Designing a nanobody against a THAP-type domain-containing protein from Macrostomum lignano

Target sequence: MTASRRQCAAYGCQNYTNKCPAQTRFHRFPENRERCEDWARRIFRSDLLGKKNEARWKNAVVCSHHFPDSMYVCPDQRHEPGVRLMPTAYPTLQLYKETAEPYRCS

Starting nanobody sequence: EVQLQASGGGLVQPGGSLRLSCAASGIIGKIYFESWYRQAPGKQREVVATIFSDGTTYYQDSVEGRFTISRDMAKNTVYLQMNSLKPEDTAVYFCNAAVSSRYLRDYWGQGTQVTVSS

A model of the two together, with the target as the first chain:
Amino acid sequence: MTASRRQCAAYGCQNYTNKCPAQTRFHRFPENRERCEDWARRIFRSDLLGKKNEARWKNAVVCSHHFPDSMYVCPDQRHEPGVRLMPTAYPTLQLYKETAEPYRCS
Amino acid sequence: EVQLQASGGGLVQPGGSLRLSCAASGIIGKIYFESWYRQAPGKQREVVATIFSDGTTYYQDSVEGRFTISRDMAKNTVYLQMNSLKPEDTAVYFCNAAVSSRYLRDYWGQGTQVTVSS
């Protein structure tokens, strides 16, 4: 028996594997340890960093809304089941953490 | 434009200390996190330390307890205090800032050489 529902690991994301917008896909953390650390930093999950937390990576997923077209092998098919990220992909979109901002003037 | 200026590298004996500085300017958006990386000859670039916008820090196992990352908000500068330096710490050190505006984007400073030898 495996968990049938997993939440996107990105901080604040409310997409679940069984409760999300149509054509949302979920991607597992990569195999390379250094890339896993990079993904964890980018999705603002410092609680996944450190050797004691690395076991959590094998079940962690990040939904497709956090990846631009350039991160997909075949961007035109990014909504299809089984779609693949580039081997060097990392999340960049819709990543947010409420914090103080020293130079915000936009 | 965004600019990161890294400084503070040099030659030290084993057991010595150095403080690296990374001054940021021209940032538009939220600084999400800042990191120090290093790259030794013949090796891949690796993360040494990260400081997140909420103040949380992370360290590579090999430097934890010896290195401290910190931030001076008034100067918009991130520091890496490196104590108890070992020859294996010899590398070019790079600072990085991940800035979120429309999307999360990396900015990199120039490398600064740290050499630890007797």

The site combines helical target residues, including E37, R41, R42 and S46, with loop residues, including F44, L49 and the stretch from T92 to K97. Every structure here is a model, and every judgment of binding comes from a predicted interface rather than a measurement. Numbering runs sequentially along each chain, without an antibody scheme.

At the start, the nanobody's F33, V47, T50 and F52 gather around target R41. Its Y32 lies against target F44 and L95 to K97, while its L104 and D106 meet target R42. Each step mutates the working design, the best so far, and is compared with it. Mutations always refer to the nanobody.

What does F52Y do in CDR2?

Result: It ranks far lower. F52 rests against target R41, F44, S46 and L49, whereas the tyrosine variant has no reliable pose. Tyrosine adds only a hydroxyl, which suggests that this enclosed spot lacks room or a partner for a polar tip.

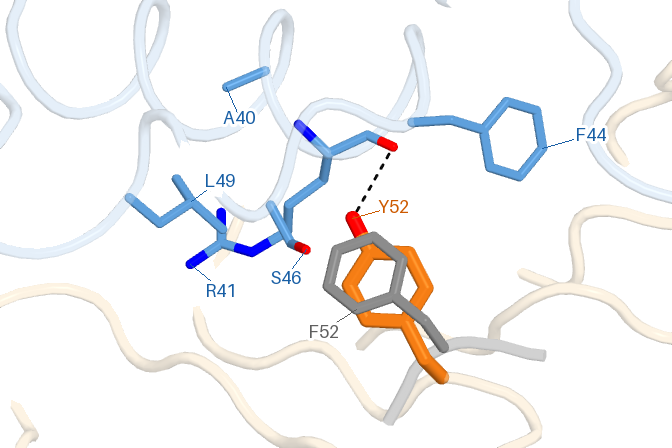
F52Y near target R41, F44, S46 and L49, with the old side chain gray, the new one orange and target residues blue. The close-ups each come from a single predicted structure, whose polar contacts are dashed; the text follows the consensus of the predictions, so the two can differ.

How do T50S, F52L and S53R in CDR2 fare together with L104Y in CDR3?

Result: The calculation strongly disfavors them, and the model cannot place the variant with confidence. The set shrinks side chains that lie on target R41, adds a long cation at 53 and enlarges the leucine beside target R42, T92 and L95. Any of these could be responsible.

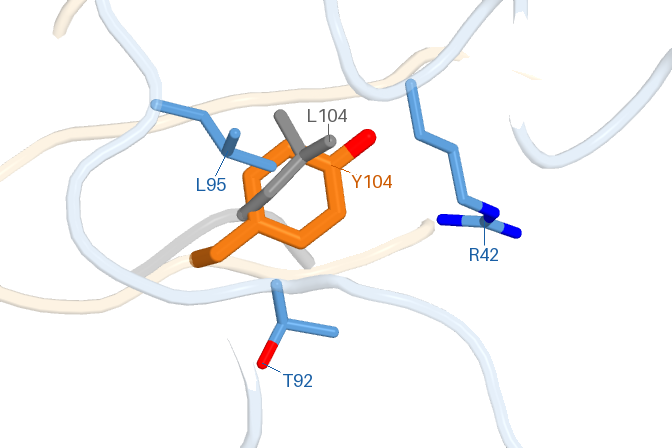
L104Y near target R42, T92 and L95, with the variant laid onto the earlier pose.

What happens with S53D alone?

Result: The design ranks far lower. S53 only grazes target F44, K97 and T99, yet with aspartate the pose becomes uncertain. Such faint contacts do not explain the loss, though a charge here might disturb the CDR2 turn.

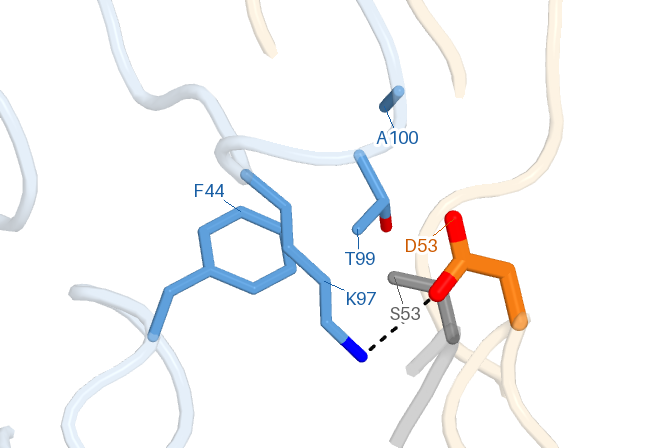
S53D near target F44, K97, T99 and A100.

What about I28V, S53G, Y58V and D106Y, spread over all three CDRs?

Result: This combination is heavily disfavored, with no dependable pose. I28 has no steady contact and S53 very little. Valine cannot reproduce Y58's hydrogen bond to target E37, and tyrosine cannot keep D106's salt bridge to target R42. Both are plausible costs, but this step cannot separate them.

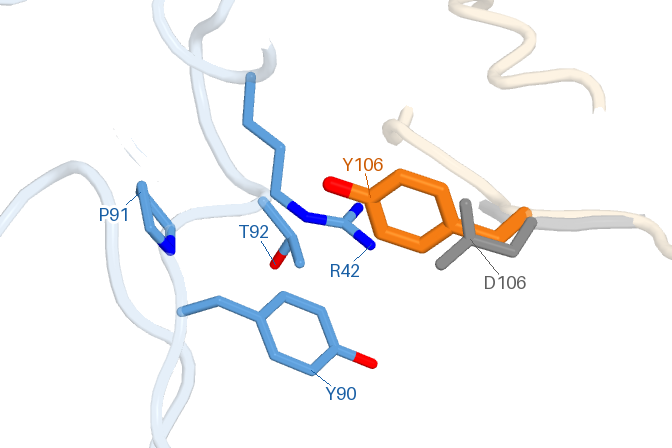
D106Y near target R42, Y90, P91 and T92, with the variant superimposed on the earlier pose.

How does I27V in CDR1 compare?

Result: The ranking is about unchanged, and the working design keeps I27. Neither side chain touches the target consistently, so removing a methyl group probably matters little.

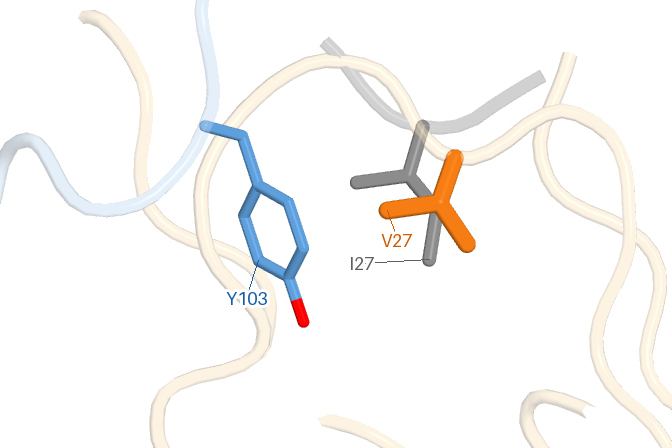
I27V with target Y103.

What follows from combining F52L, S53V, D54H and L104H?

Result: The variant ranks much lower and has no confident placement. It removes the ring at 52, branches the side chain at 53, replaces the aspartate lying on target F44 and puts a polar ring where L104 meets target R42, T92 and L95. No single mutation can be blamed.

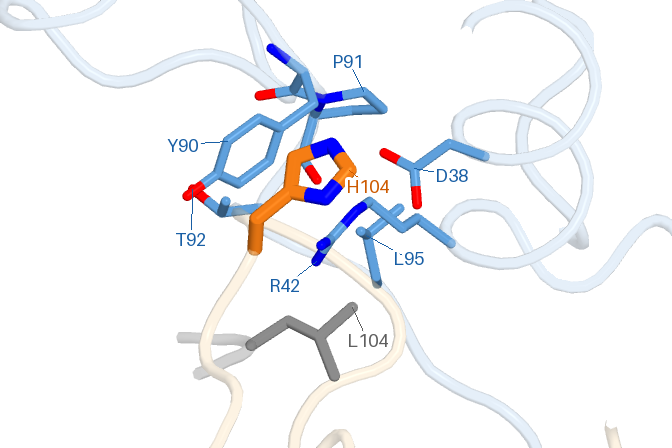
L104H near target R42, T92 and L95, with the variant laid onto the earlier pose.

How does Y58D fare in CDR2?

Result: It ranks lower. Y58 lies against target L49 and hydrogen-bonds to target E37, while the aspartate variant gives no trustworthy pose. A short acid presumably covers the leucine poorly and may be repelled by the glutamate.

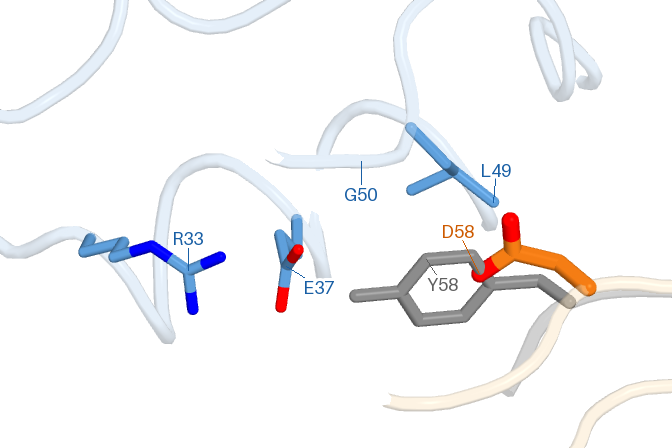
Y58D near target R33, E37, L49 and G50.

What does L104F do by itself?

Result: The calculation disfavors it by a wide margin. L104 nestles against target R42, T92 and L95, and its backbone hydrogen-bonds to that of T92. With phenylalanine the pose is unresolved. Since both residues are hydrophobic, shape is the likelier problem: a rigid ring may keep the backbones from meeting.

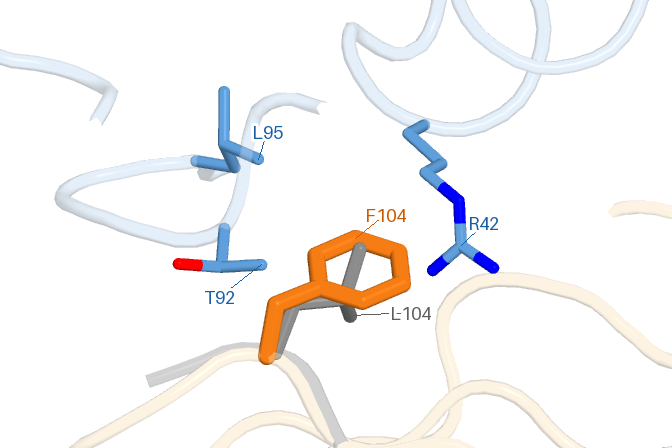
L104F near target R42, T92 and L95.

What is the effect of Y32S in CDR1?

Result: It ranks far higher and becomes the working design. Y32 lies against target F44, L95, Y96 and K97 and hydrogen-bonds to the Y96 backbone, whereas serine merely brushes F44. Lost contacts cannot in themselves explain a gain. One possibility is that the large ring crowds this target loop and a smaller residue lets the surfaces settle together.

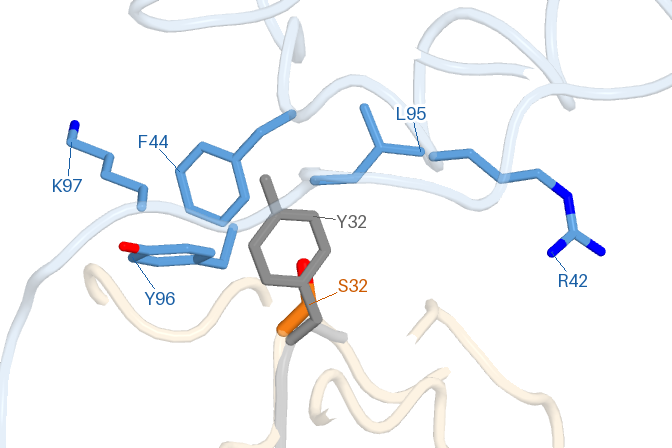
Y32S near target F44, L95, Y96 and K97.

What does G29M do in the same loop?

Result: The design ranks far lower. Neither residue has a steady target contact. Elsewhere, nanobody S32 settles onto target F44, but D54 leaves that residue and L104 leaves target L95. The effect seems indirect, perhaps because CDR1 needs a backbone shape that glycine adopts easily.

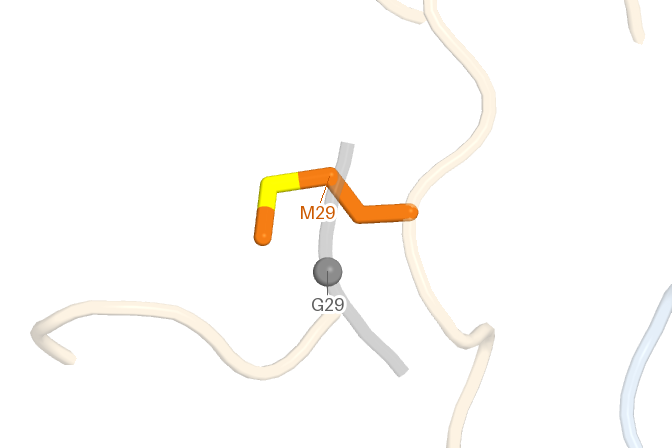
G29M, with no target residue close enough to be drawn.

How does Y103E fare in CDR3?

Result: It is favored by the calculation and joins the working design. The tyrosine simply rests on target T92. Glutamate keeps that contact, adds a hydrogen bond to T92 and reaches target L93, although nanobody L104 loses touch with target L95. A flexible chain ending in a hydrogen-bond acceptor appears to suit the threonine.

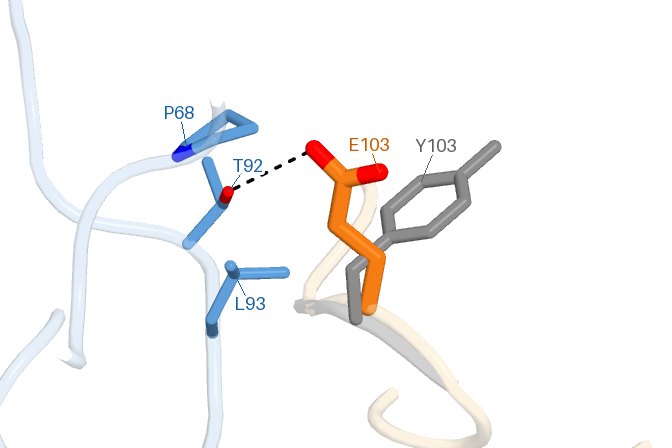
Y103E near target P68, T92 and L93.

What about R105T, two positions along?

Result: It ranks about level and is not adopted at this step. Neither arginine nor threonine engages the target steadily, which may be why the lost charge makes little difference.

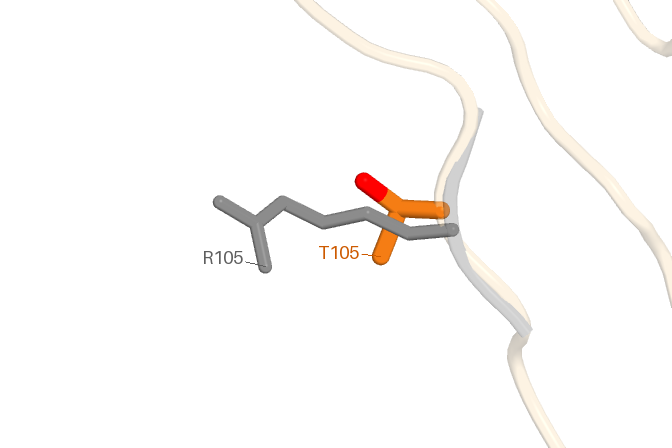
R105T, with no target residue within drawing range.

What happens when Y58H in CDR2 accompanies S100Q, R102Y and R105T in CDR3?

Result: The set ranks higher, and all four mutations enter the working design. Y58 by now lies on target L49 and G50; histidine keeps the L49 contact and hydrogen-bonds to the G50 backbone. S100 only skims target L95 and Y96, but the longer glutamine lies against both and hydrogen-bonds to the L95 backbone. Y102 rests on target L93, which arginine hardly reaches, and T105 still has no steady contact. R105T is neutral alone, so the gain probably comes from among the other three, in unknown shares.

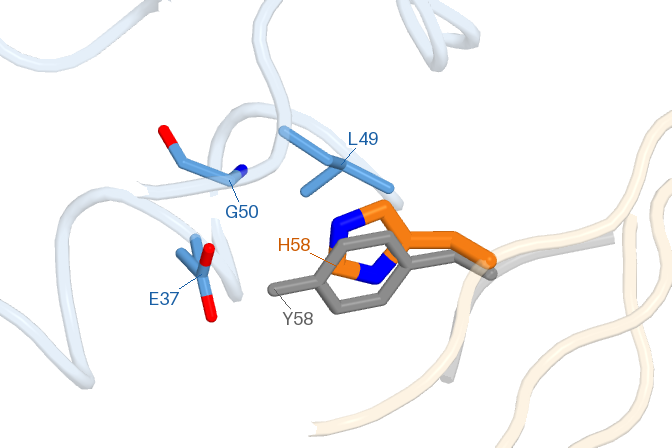
Y58H near target E37, L49 and G50.

How does S32N compare in CDR1?

Result: The ranking barely moves, so S32 stays. Asparagine firms up serine's light contact with target F44 and hydrogen-bonds to the L95 backbone, while nanobody Q100 gains a bond to the target T92 backbone. The added bonds may only repay the cost of taking polar groups out of water.

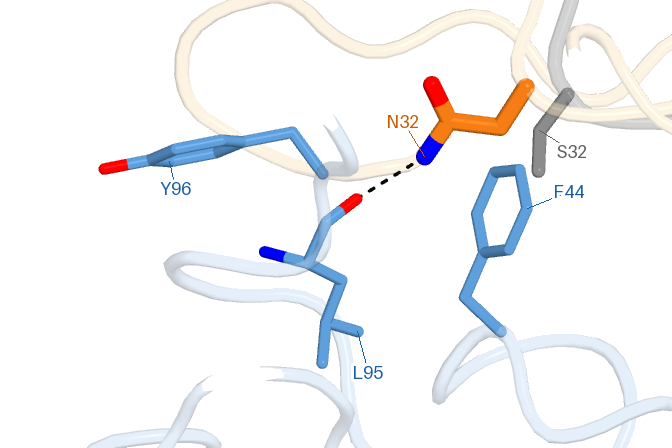
S32N near target F44, L95 and Y96.

What comes of S35N, T50I, T56N and L104V together?

Result: They are strongly disfavored. Position 35 still grazes target R41 and position 50 still lies on it, but N56 loses threonine's hydrogen bond to target S46. V104 keeps the backbone pairing with target T92 but no longer reaches R42. The pose shifts, parting nanobody V47 from target R41 and D54 from target F44, and breaking H58's bond to target G50. The loss belongs to the set as a whole.

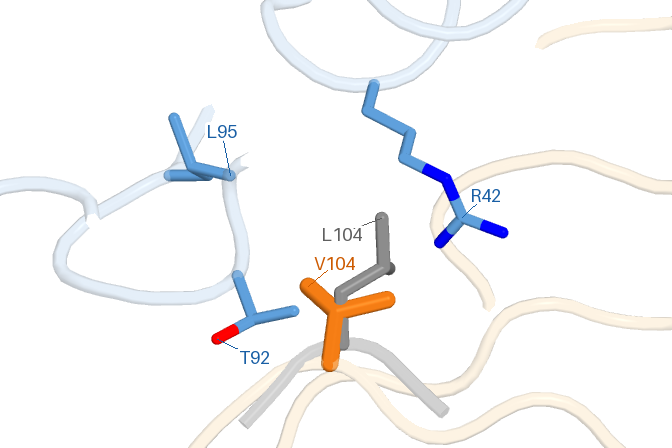
L104V near target R42, T92 and L95.

What does T56H do alone in CDR2?

Result: It ranks much the same, and T56 is retained. Histidine gives up the hydrogen bond to target S46 and makes only glancing contact, suggesting that this bond contributes little to predicted binding.

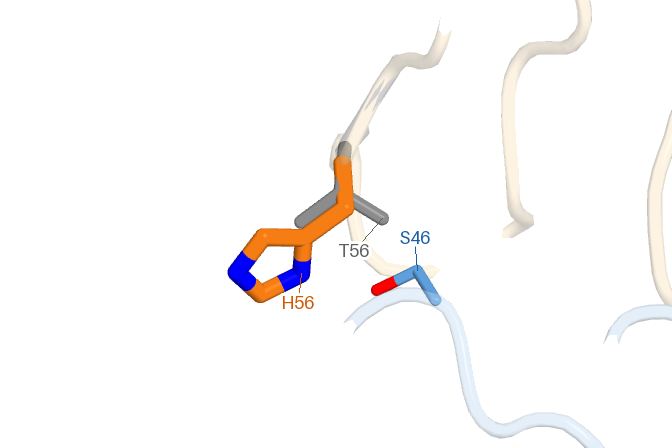
T56H beside target S46.

How does F33W fare in CDR1?

Result: It ranks far lower. Both rings lie against target R41 and R42, but with tryptophan, nanobody D54 loses target F44. New contacts appear between nanobody E34, M73 and N76 and target Y103, E101 and R104, respectively. The larger ring may force a rearrangement that these contacts cannot pay for.

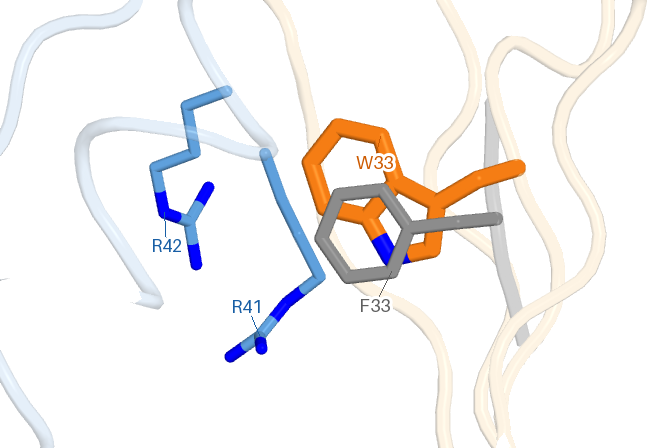
F33W near target R41 and R42.

The best design overall carries Y32S, Y58H, S100Q, R102Y, Y103E and R105T. It ranks far higher than the start, and its interface is predicted with confidence.

Final nanobody sequence: EVQLQASGGGLVQPGGSLRLSCAASGIIGKISFESWYRQAPGKQREVVATIFSDGTTHYQDSVEGRFTISRDMAKNTVYLQMNSLKPEDTAVYFCNAAVQSYELTDYWGQGTQVTVSS

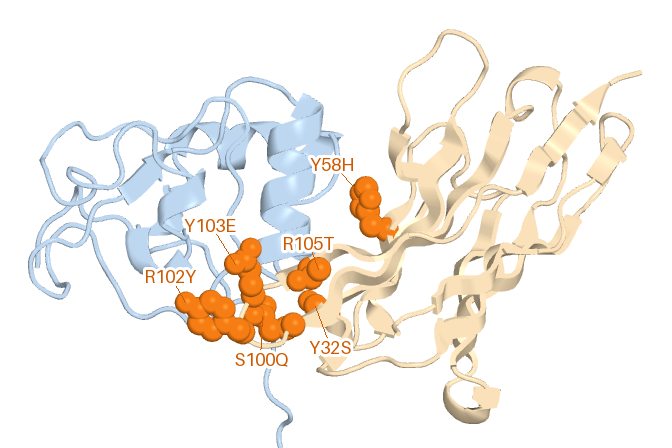
The final complex, with the target pale blue, the nanobody pale orange and side chains that differ from the start as orange spheres.

For this target, the predictions favor closely fitted nonpolar side chains around R41 and R42, whose long stems offer packing surface. Nanobody F33, F52 and L104 fill this role, supported by V47 and T50, and each of the three does much worse when enlarged alone. The best model also places nanobody D106 and D54 in salt bridges with target R42 and K97, though neither is tested separately.

Along target T92 to Y96, the calculation favors a small polar residue at nanobody position 32 and glutamate at 103. Q100 and Y102 on that loop, and H58 beside target L49 and G50, are favored as a group. Positions 27, 56 and 105 tolerate the substitutions tried. The predictions advise against tyrosine at 32 or 52, tryptophan at 33, rings at 104, aspartate at 53 or 58, and methionine in place of G29.